# Mutating a minibinder against a RelE/StbE toxin

The target was a RelE/StbE family addiction module toxin from the Terrabacteria group.

Target sequence: MNYQIKFIPEALNDMKRLDHSVQPQVVKGIQKVSQNPVSINQGGYGKPLGNKDGTNLAGLYKIKFRGIGIRVVYSVEEHDGVMNIIVVSVRADNQVYQEAAKRRTKHDL

Starting binder: MVKEFMKKVKAGTASEDEKLMFLIQLALQDDPIALVKELLSELEKAGFKGSWFYNQAETYLKSLQVMNFDELIDYGYGKNGYDDDPYDAEDQ

In silico complex, binder last:
Amino acid sequence: MNYQIKFIPEALNDMKRLDHSVQPQVVKGIQKVSQNPVSINQGGYGKPLGNKDGTNLAGLYKIKFRGIGIRVVYSVEEHDGVMNIIVVSVRADNQVYQEAAKRRTKHDL
Amino acid sequence: MVKEFMKKVKAGTASEDEKLMFLIQLALQDDPIALVKELLSELEKAGFKGSWFYNQAETYLKSLQVMNFDELIDYGYGKNGYDDDPYDAEDQ
Repeated sequence: MNYQIKFIPEALNDMKRLDHSVQPQVVKGIQKVSQNPVSINQGGYGKPLGNKDGTNLAGLYKIKFRGIGIRVVYSVEEHDGVMNIIVVSVRADNQVYQEAAKRRTKHDL
Repeated sequence: MVKEFMKKVKAGTASEDEKLMFLIQLALQDDPIALVKELLSELEKAGFKGSWFYNQAETYLKSLQVMNFDELIDYGYGKNGYDDDPYDAEDQ
């Protein structure tokens, strides 16, 4: 059973900034994860995020794409079957993950 | 879904953002290759071959056709610390 994929507005803007040759790969990877987006520790595809340096990402998950250096950060609403895409980025540094925390708080995810 | 969106394209009322979003919506479908091929056919019939949107759709189709769906996601975590990202949670 696939979760419904929803992009927050900022994540859609992230997608628009990607090279058009890689956008389909990101979309299809997100779709694959949507089949079971819960933690890898529960048999799903999601790598759990945690807390570091005062920034709290616990309860969020990431997707790391092979060969293109892209990470996607998302949340899961298990009761409603929704996968919320929060960040799509070619970077994997503190600034990207701090942005994910800001977006999570802004959208109450 | 393609023919309905083509109404906006023919009327000149589909923005570049709407066109990119439509391609993402097609890629999310079960048979995205067939849908993008349908879009390219409808664009050609309407005289848009070689347009910006036509070229974007061609790029999408080529990417989808060569995609290895089994190799999209990197499950290699920092087992030896090599690919660790900040904020990865420790395994339980």

All structures and outcomes here were predicted rather than measured, so real binding may differ.

## E71→W

E71→W was predicted to impair binding relative to the starting design, the first template. The binder's loop glutamate had formed a salt bridge with target R66, whereas tryptophan rested against target G67. Binder M67, L72 and I73 also lost some contacts, so the bulky ring may have disturbed the loop's packing.

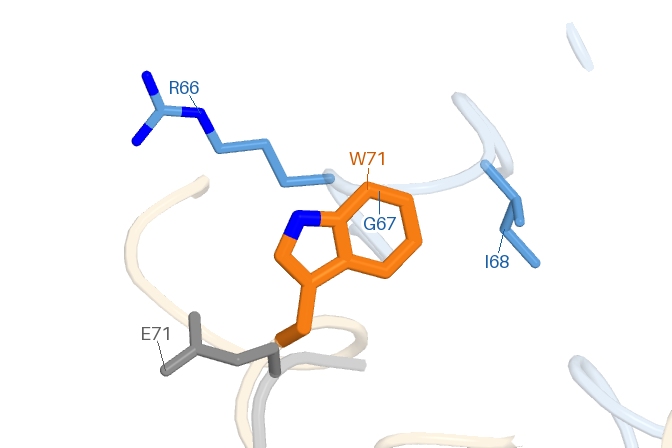
E71→W beside target R66, G67 and I68, with the old side chain in gray, the new one in orange and target residues in blue. Dashes in these pictures mark polar contacts in a single prediction; the text goes by what most predictions agree on, which may be fewer bonds.

## S63→D + D74→Y

This mutant came out far behind in the prediction. In binder helix 4, S63 had hydrogen-bonded to the backbone of target S21, while the binder's loop residue D74 had held target K64 by a backbone hydrogen bond and a salt bridge. The mutant could not be placed reliably on the target, and neither mutation could be blamed alone.

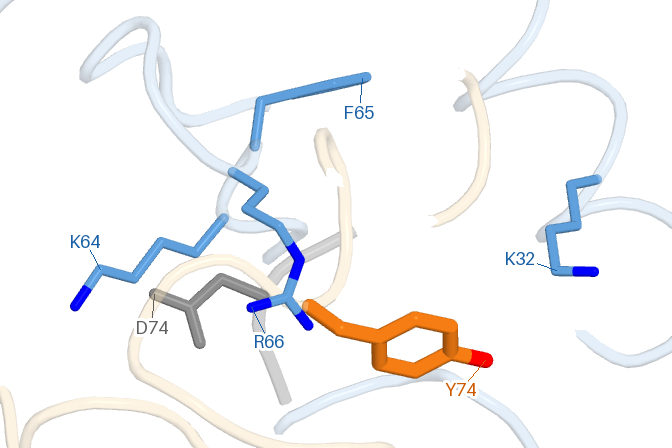
D74→Y, overlaid on the template's pose, near target K32, K64, F65 and R66.

## G76→E

With G76→E, predicted binding was essentially unchanged. Neither residue at this loop position made lasting contact with the target. The salt bridge from binder E71 to target R66 disappeared, suggesting that it was dispensable.

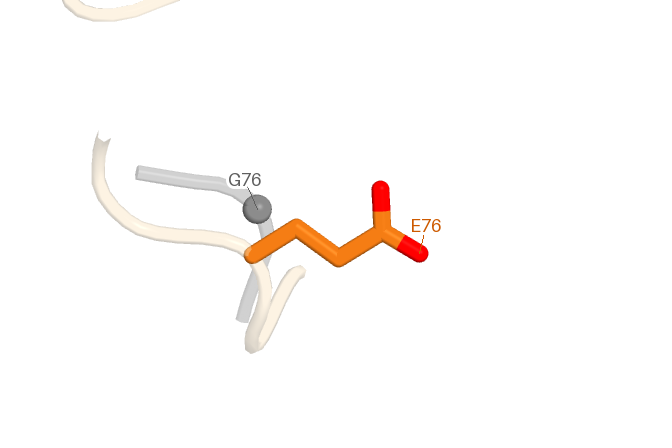
G76→E, with no target residue near enough to show.

## P32→W

P32→W, in binder helix 3, came out about level with the template in silico. Both residues only grazed target K28, and gains and losses elsewhere in the interface brought no net benefit.

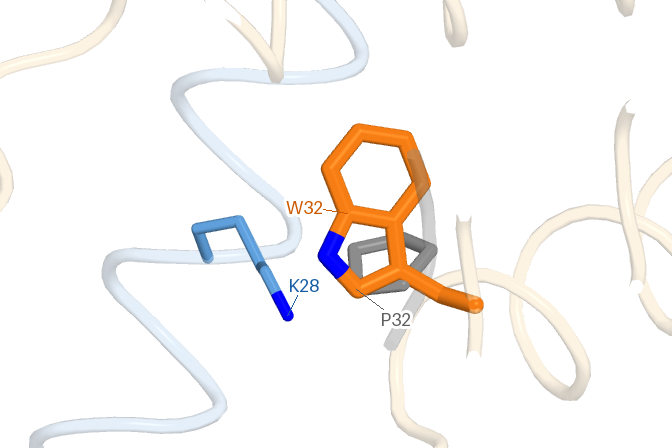
P32→W next to target K28.

## P86→F

The predicted effect of P86→F was neutral. The loop proline had lain against target D93 and Y97, and phenylalanine met target K52 and D53 instead, apparently an even trade.

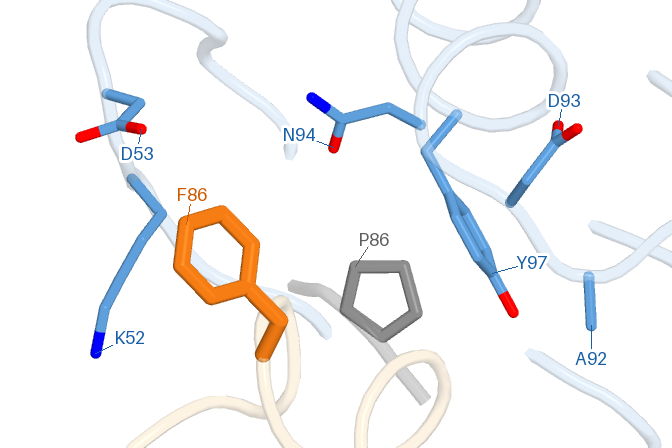
P86→F among target K52, D53, D93 and Y97.

## W52→D

W52→D was predicted to improve binding greatly, and this mutant became the template. Neither side chain, in binder helix 4, steadily touched the target. Elsewhere, binder L28 gained contact with target I5, and binder Q56 lost its hydrogen bond to target H20. These shifts did not explain so large a gain, though a charged residue may have suited the binder's surface better than a large aromatic one.

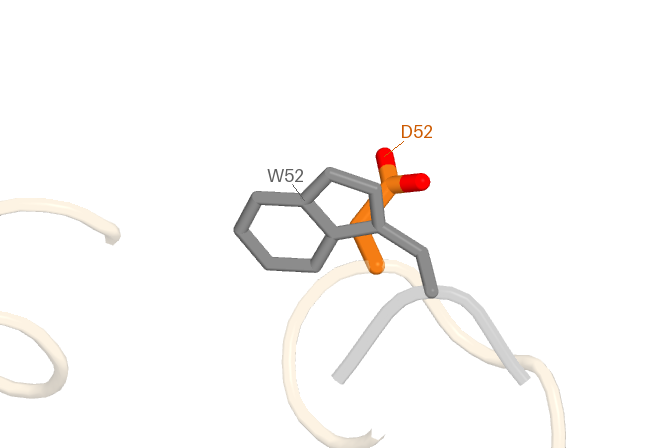
W52→D, with no target residue close enough to appear.

## F69→L + D91→N

This pair of loop mutations outperformed the template in silico and was carried forward. At binder position 69, the smaller leucine preserved contact with target K28, whose long side chain offers a hydrocarbon surface. At position 91, neutral asparagine gave up the salt bridge to target K47. Binder Y87 gained a hydrogen bond to target N94 and binder Q92 reached target G50, while binder D85 lost its salt bridge to target R71. The contributions of the two mutations could not be separated.

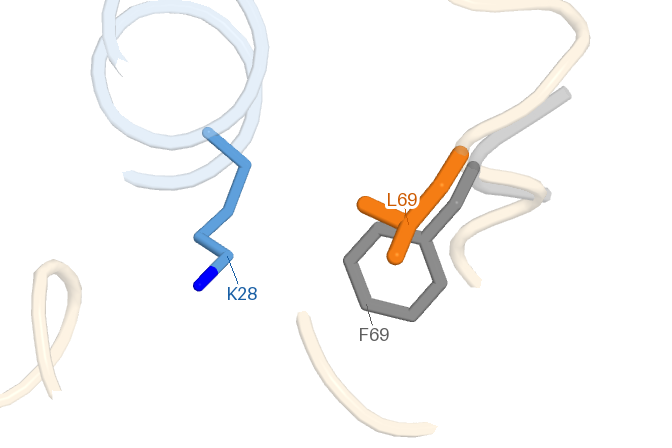
F69→L beside target K28.

## D83→Y

D83→Y left predicted binding about the same and was not kept. The binder's loop exchanged a salt bridge with target K47 for a backbone hydrogen bond to target K64, so a negative charge seemed optional here.

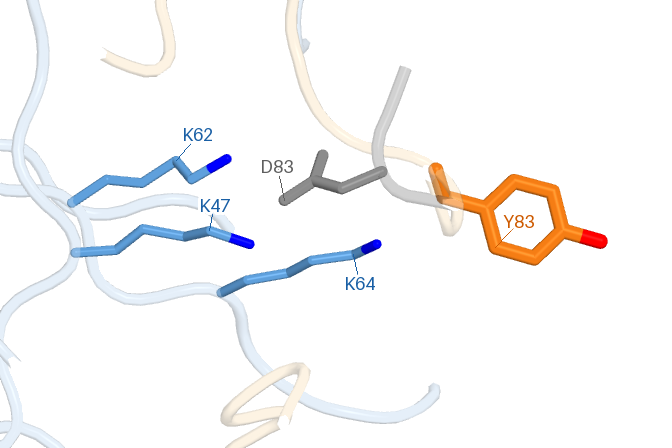
D83→Y near target K47, K62 and K64.

## L72→K + D85→R

Predicted binding was sharply reduced by these two loop mutations. Binder L72 had nestled against target Q25 and K28 and paired its backbone with target R66, but lysine merely brushed Q25. Binder D85 had formed a salt bridge with target K62 and a hydrogen bond with target Y97, whereas arginine sat beside the like charge of target R66. The binder also shifted on the target. Adding positive charge against a surface rich in lysine and arginine was a plausible cause, although neither mutation was tested alone.

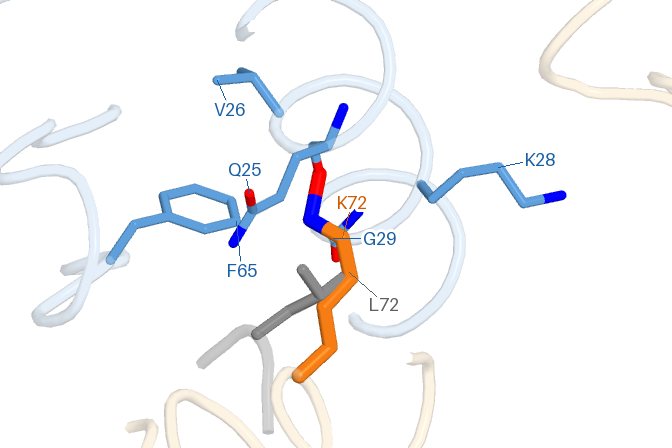
L72→K among target Q25, K28, G29 and F65.

## L28→R

L28→R underperformed by a wide margin in silico. In binder helix 2, leucine had touched target I5, V27 and Q31. Arginine retained the I5 contact and the backbone hydrogen bond to Q31, but no longer packed against V27 or Q31. This largely hydrophobic patch probably accommodated a charged group poorly.

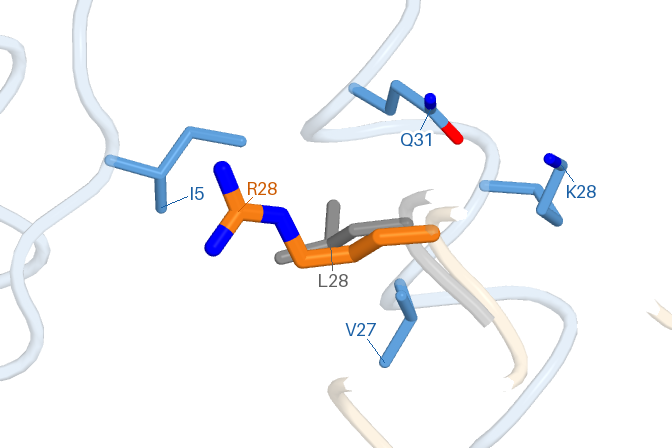
L28→R with target I5, V27, K28 and Q31.

## E71→Q

E71→Q made no appreciable difference to predicted binding, and the template stood. A backbone hydrogen bond to target R66 replaced the binder loop's salt bridge to that residue. This suggested that tryptophan's earlier penalty came from its bulk or shape more than from the missing charge.

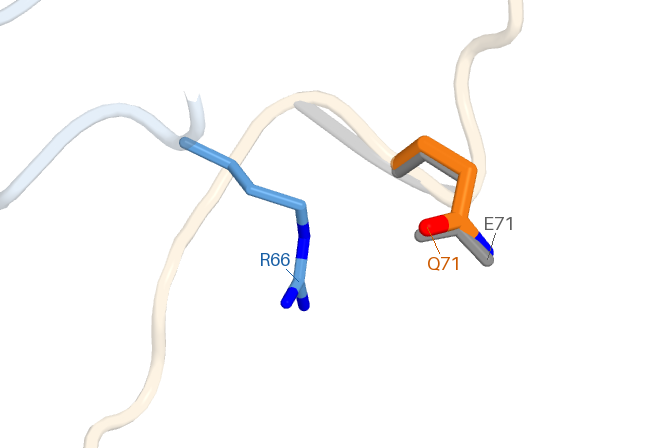
E71→Q beside target R66.

## Y60→W

Y60→W came out ahead in the prediction and joined the template. Like tyrosine, tryptophan reached from binder helix 4 to hydrogen-bond with target Q23 and lie against target Q23 and P24. Binder Q56 gained its own hydrogen bond to Q23, while binder S63 lost contact with P24. The larger ring may have covered this patch better while still supplying a hydrogen bond donor.

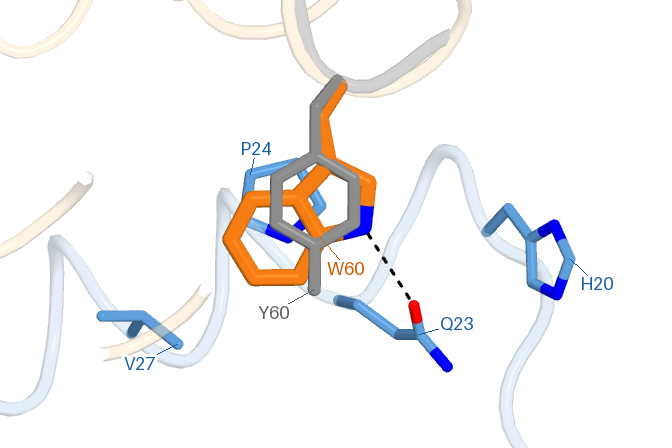
Y60→W facing target H20, Q23, P24 and V27.

## T59→A + W60→S

The predicted effect of shrinking these two helix 4 residues was negative. Alanine kept threonine's contact with target H20 but lost target S21. Serine only skimmed target H20 and P24, without tryptophan's hydrogen bond to target Q23. Reduced coverage of the target was a likely cause, and either mutation could have contributed.

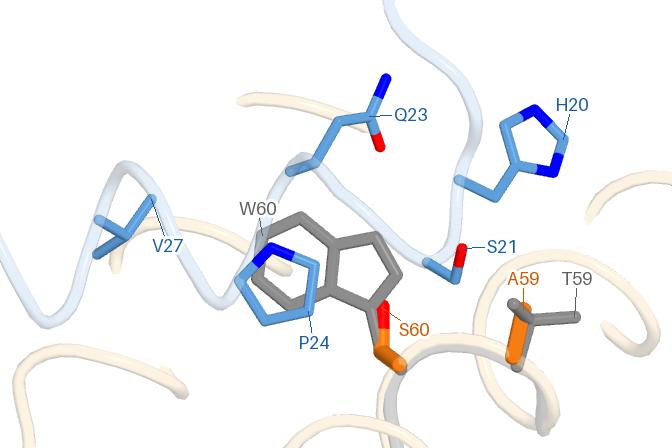
T59→A + W60→S near target H20, S21, Q23 and P24.

## Y87→I

Y87→I roughly tied with the template in the prediction and was not retained. The loop tyrosine had touched target K52, L57, N94 and Y97, with hydrogen bonds to target G50 and N94. Isoleucine leaned on target D93 instead. New contacts elsewhere, including a salt bridge from binder D83 to target K62, may have compensated.

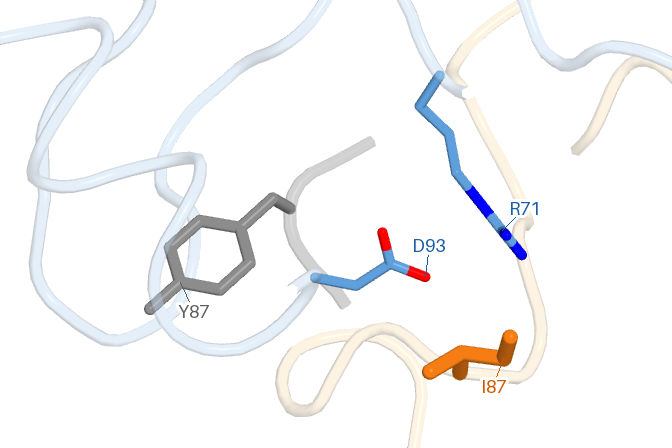
Y87→I near target R71 and D93, with the template overlaid on the mutant's pose.

## Q56→H

Predicted binding held steady with Q56→H, so the template kept its glutamine. Histidine played the same part in binder helix 4, touching target H20 and hydrogen-bonding to target Q23. Additional salt bridges from binder D83 to target K62 and R71 brought no evident advantage.

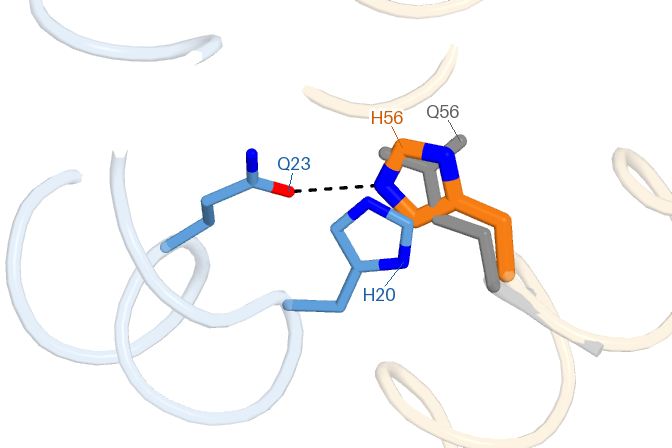
Q56→H beside target H20 and Q23.

## D17→V + W60→E

This mutant was predicted to impair binding severely. In binder helix 2, valine lost aspartate's salt bridge to target K16 and scarcely reached target L12. In helix 4, glutamate still touched target P24 but lost tryptophan's packing and hydrogen bond with target Q23. Binder I24 and L28 also lost contact with target F7 and I5, respectively. Both helices appeared to lose purchase, though each mutation's share was unknown.

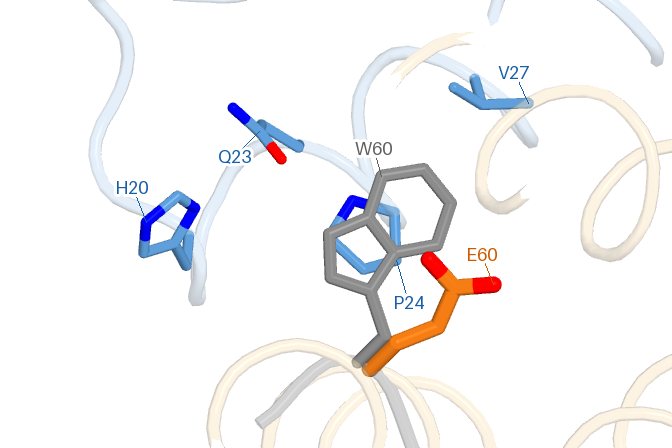
W60→E with target H20, Q23, P24 and V27.

## The final design

The best design in the predictions carried W52→D + Y60→W + F69→L + D91→N and came out far ahead of the start, with a confidently modelled interface.

Final binder: MVKEFMKKVKAGTASEDEKLMFLIQLALQDDPIALVKELLSELEKAGFKGSDFYNQAETWLKSLQVMNLDELIDYGYGKNGYDDDPYDAENQ

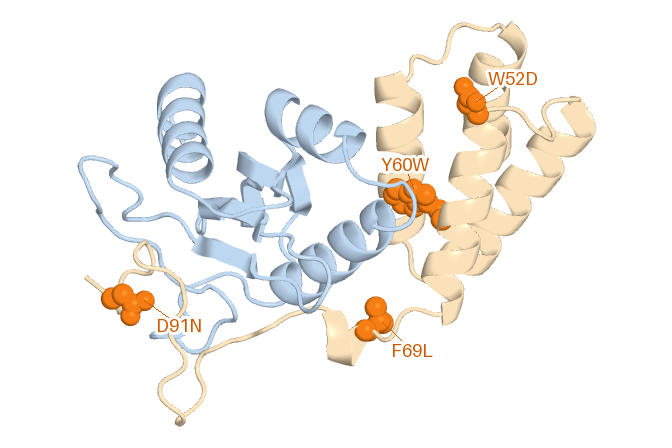
The final complex, with the target in pale blue, the binder in pale orange and side chains that differ from the start as orange spheres.

## What this target wants

In binder helix 2, the predictions favored hydrophobic side chains against target I5, F7 and V27, supplied by I24 and especially L28. In helix 4, they favored a large aromatic hydrogen bond donor at position 60, facing target Q23 and P24, with either glutamine or histidine at 56. Away from direct contact, aspartate was strongly preferred to tryptophan at binder position 52.

In the binder's long loop, the modelled interface placed L69 and L72 against target K28, and acidic D74 and D85 against target K64 and K62. Support for these residues, and for binder D17 opposite target K16, came only from contacts and double mutants. Binder positions 32, 76, 83, 86 and 87 each tolerated the one substitution tried.

The predictions argued against arginine at binder position 28 and tryptophan at 71. With the caution due to paired mutations, they also disfavored removing the aromatic ring at 60, stripping the acids at 17, 74 and 85, and presenting positive charge to the target's basic surface.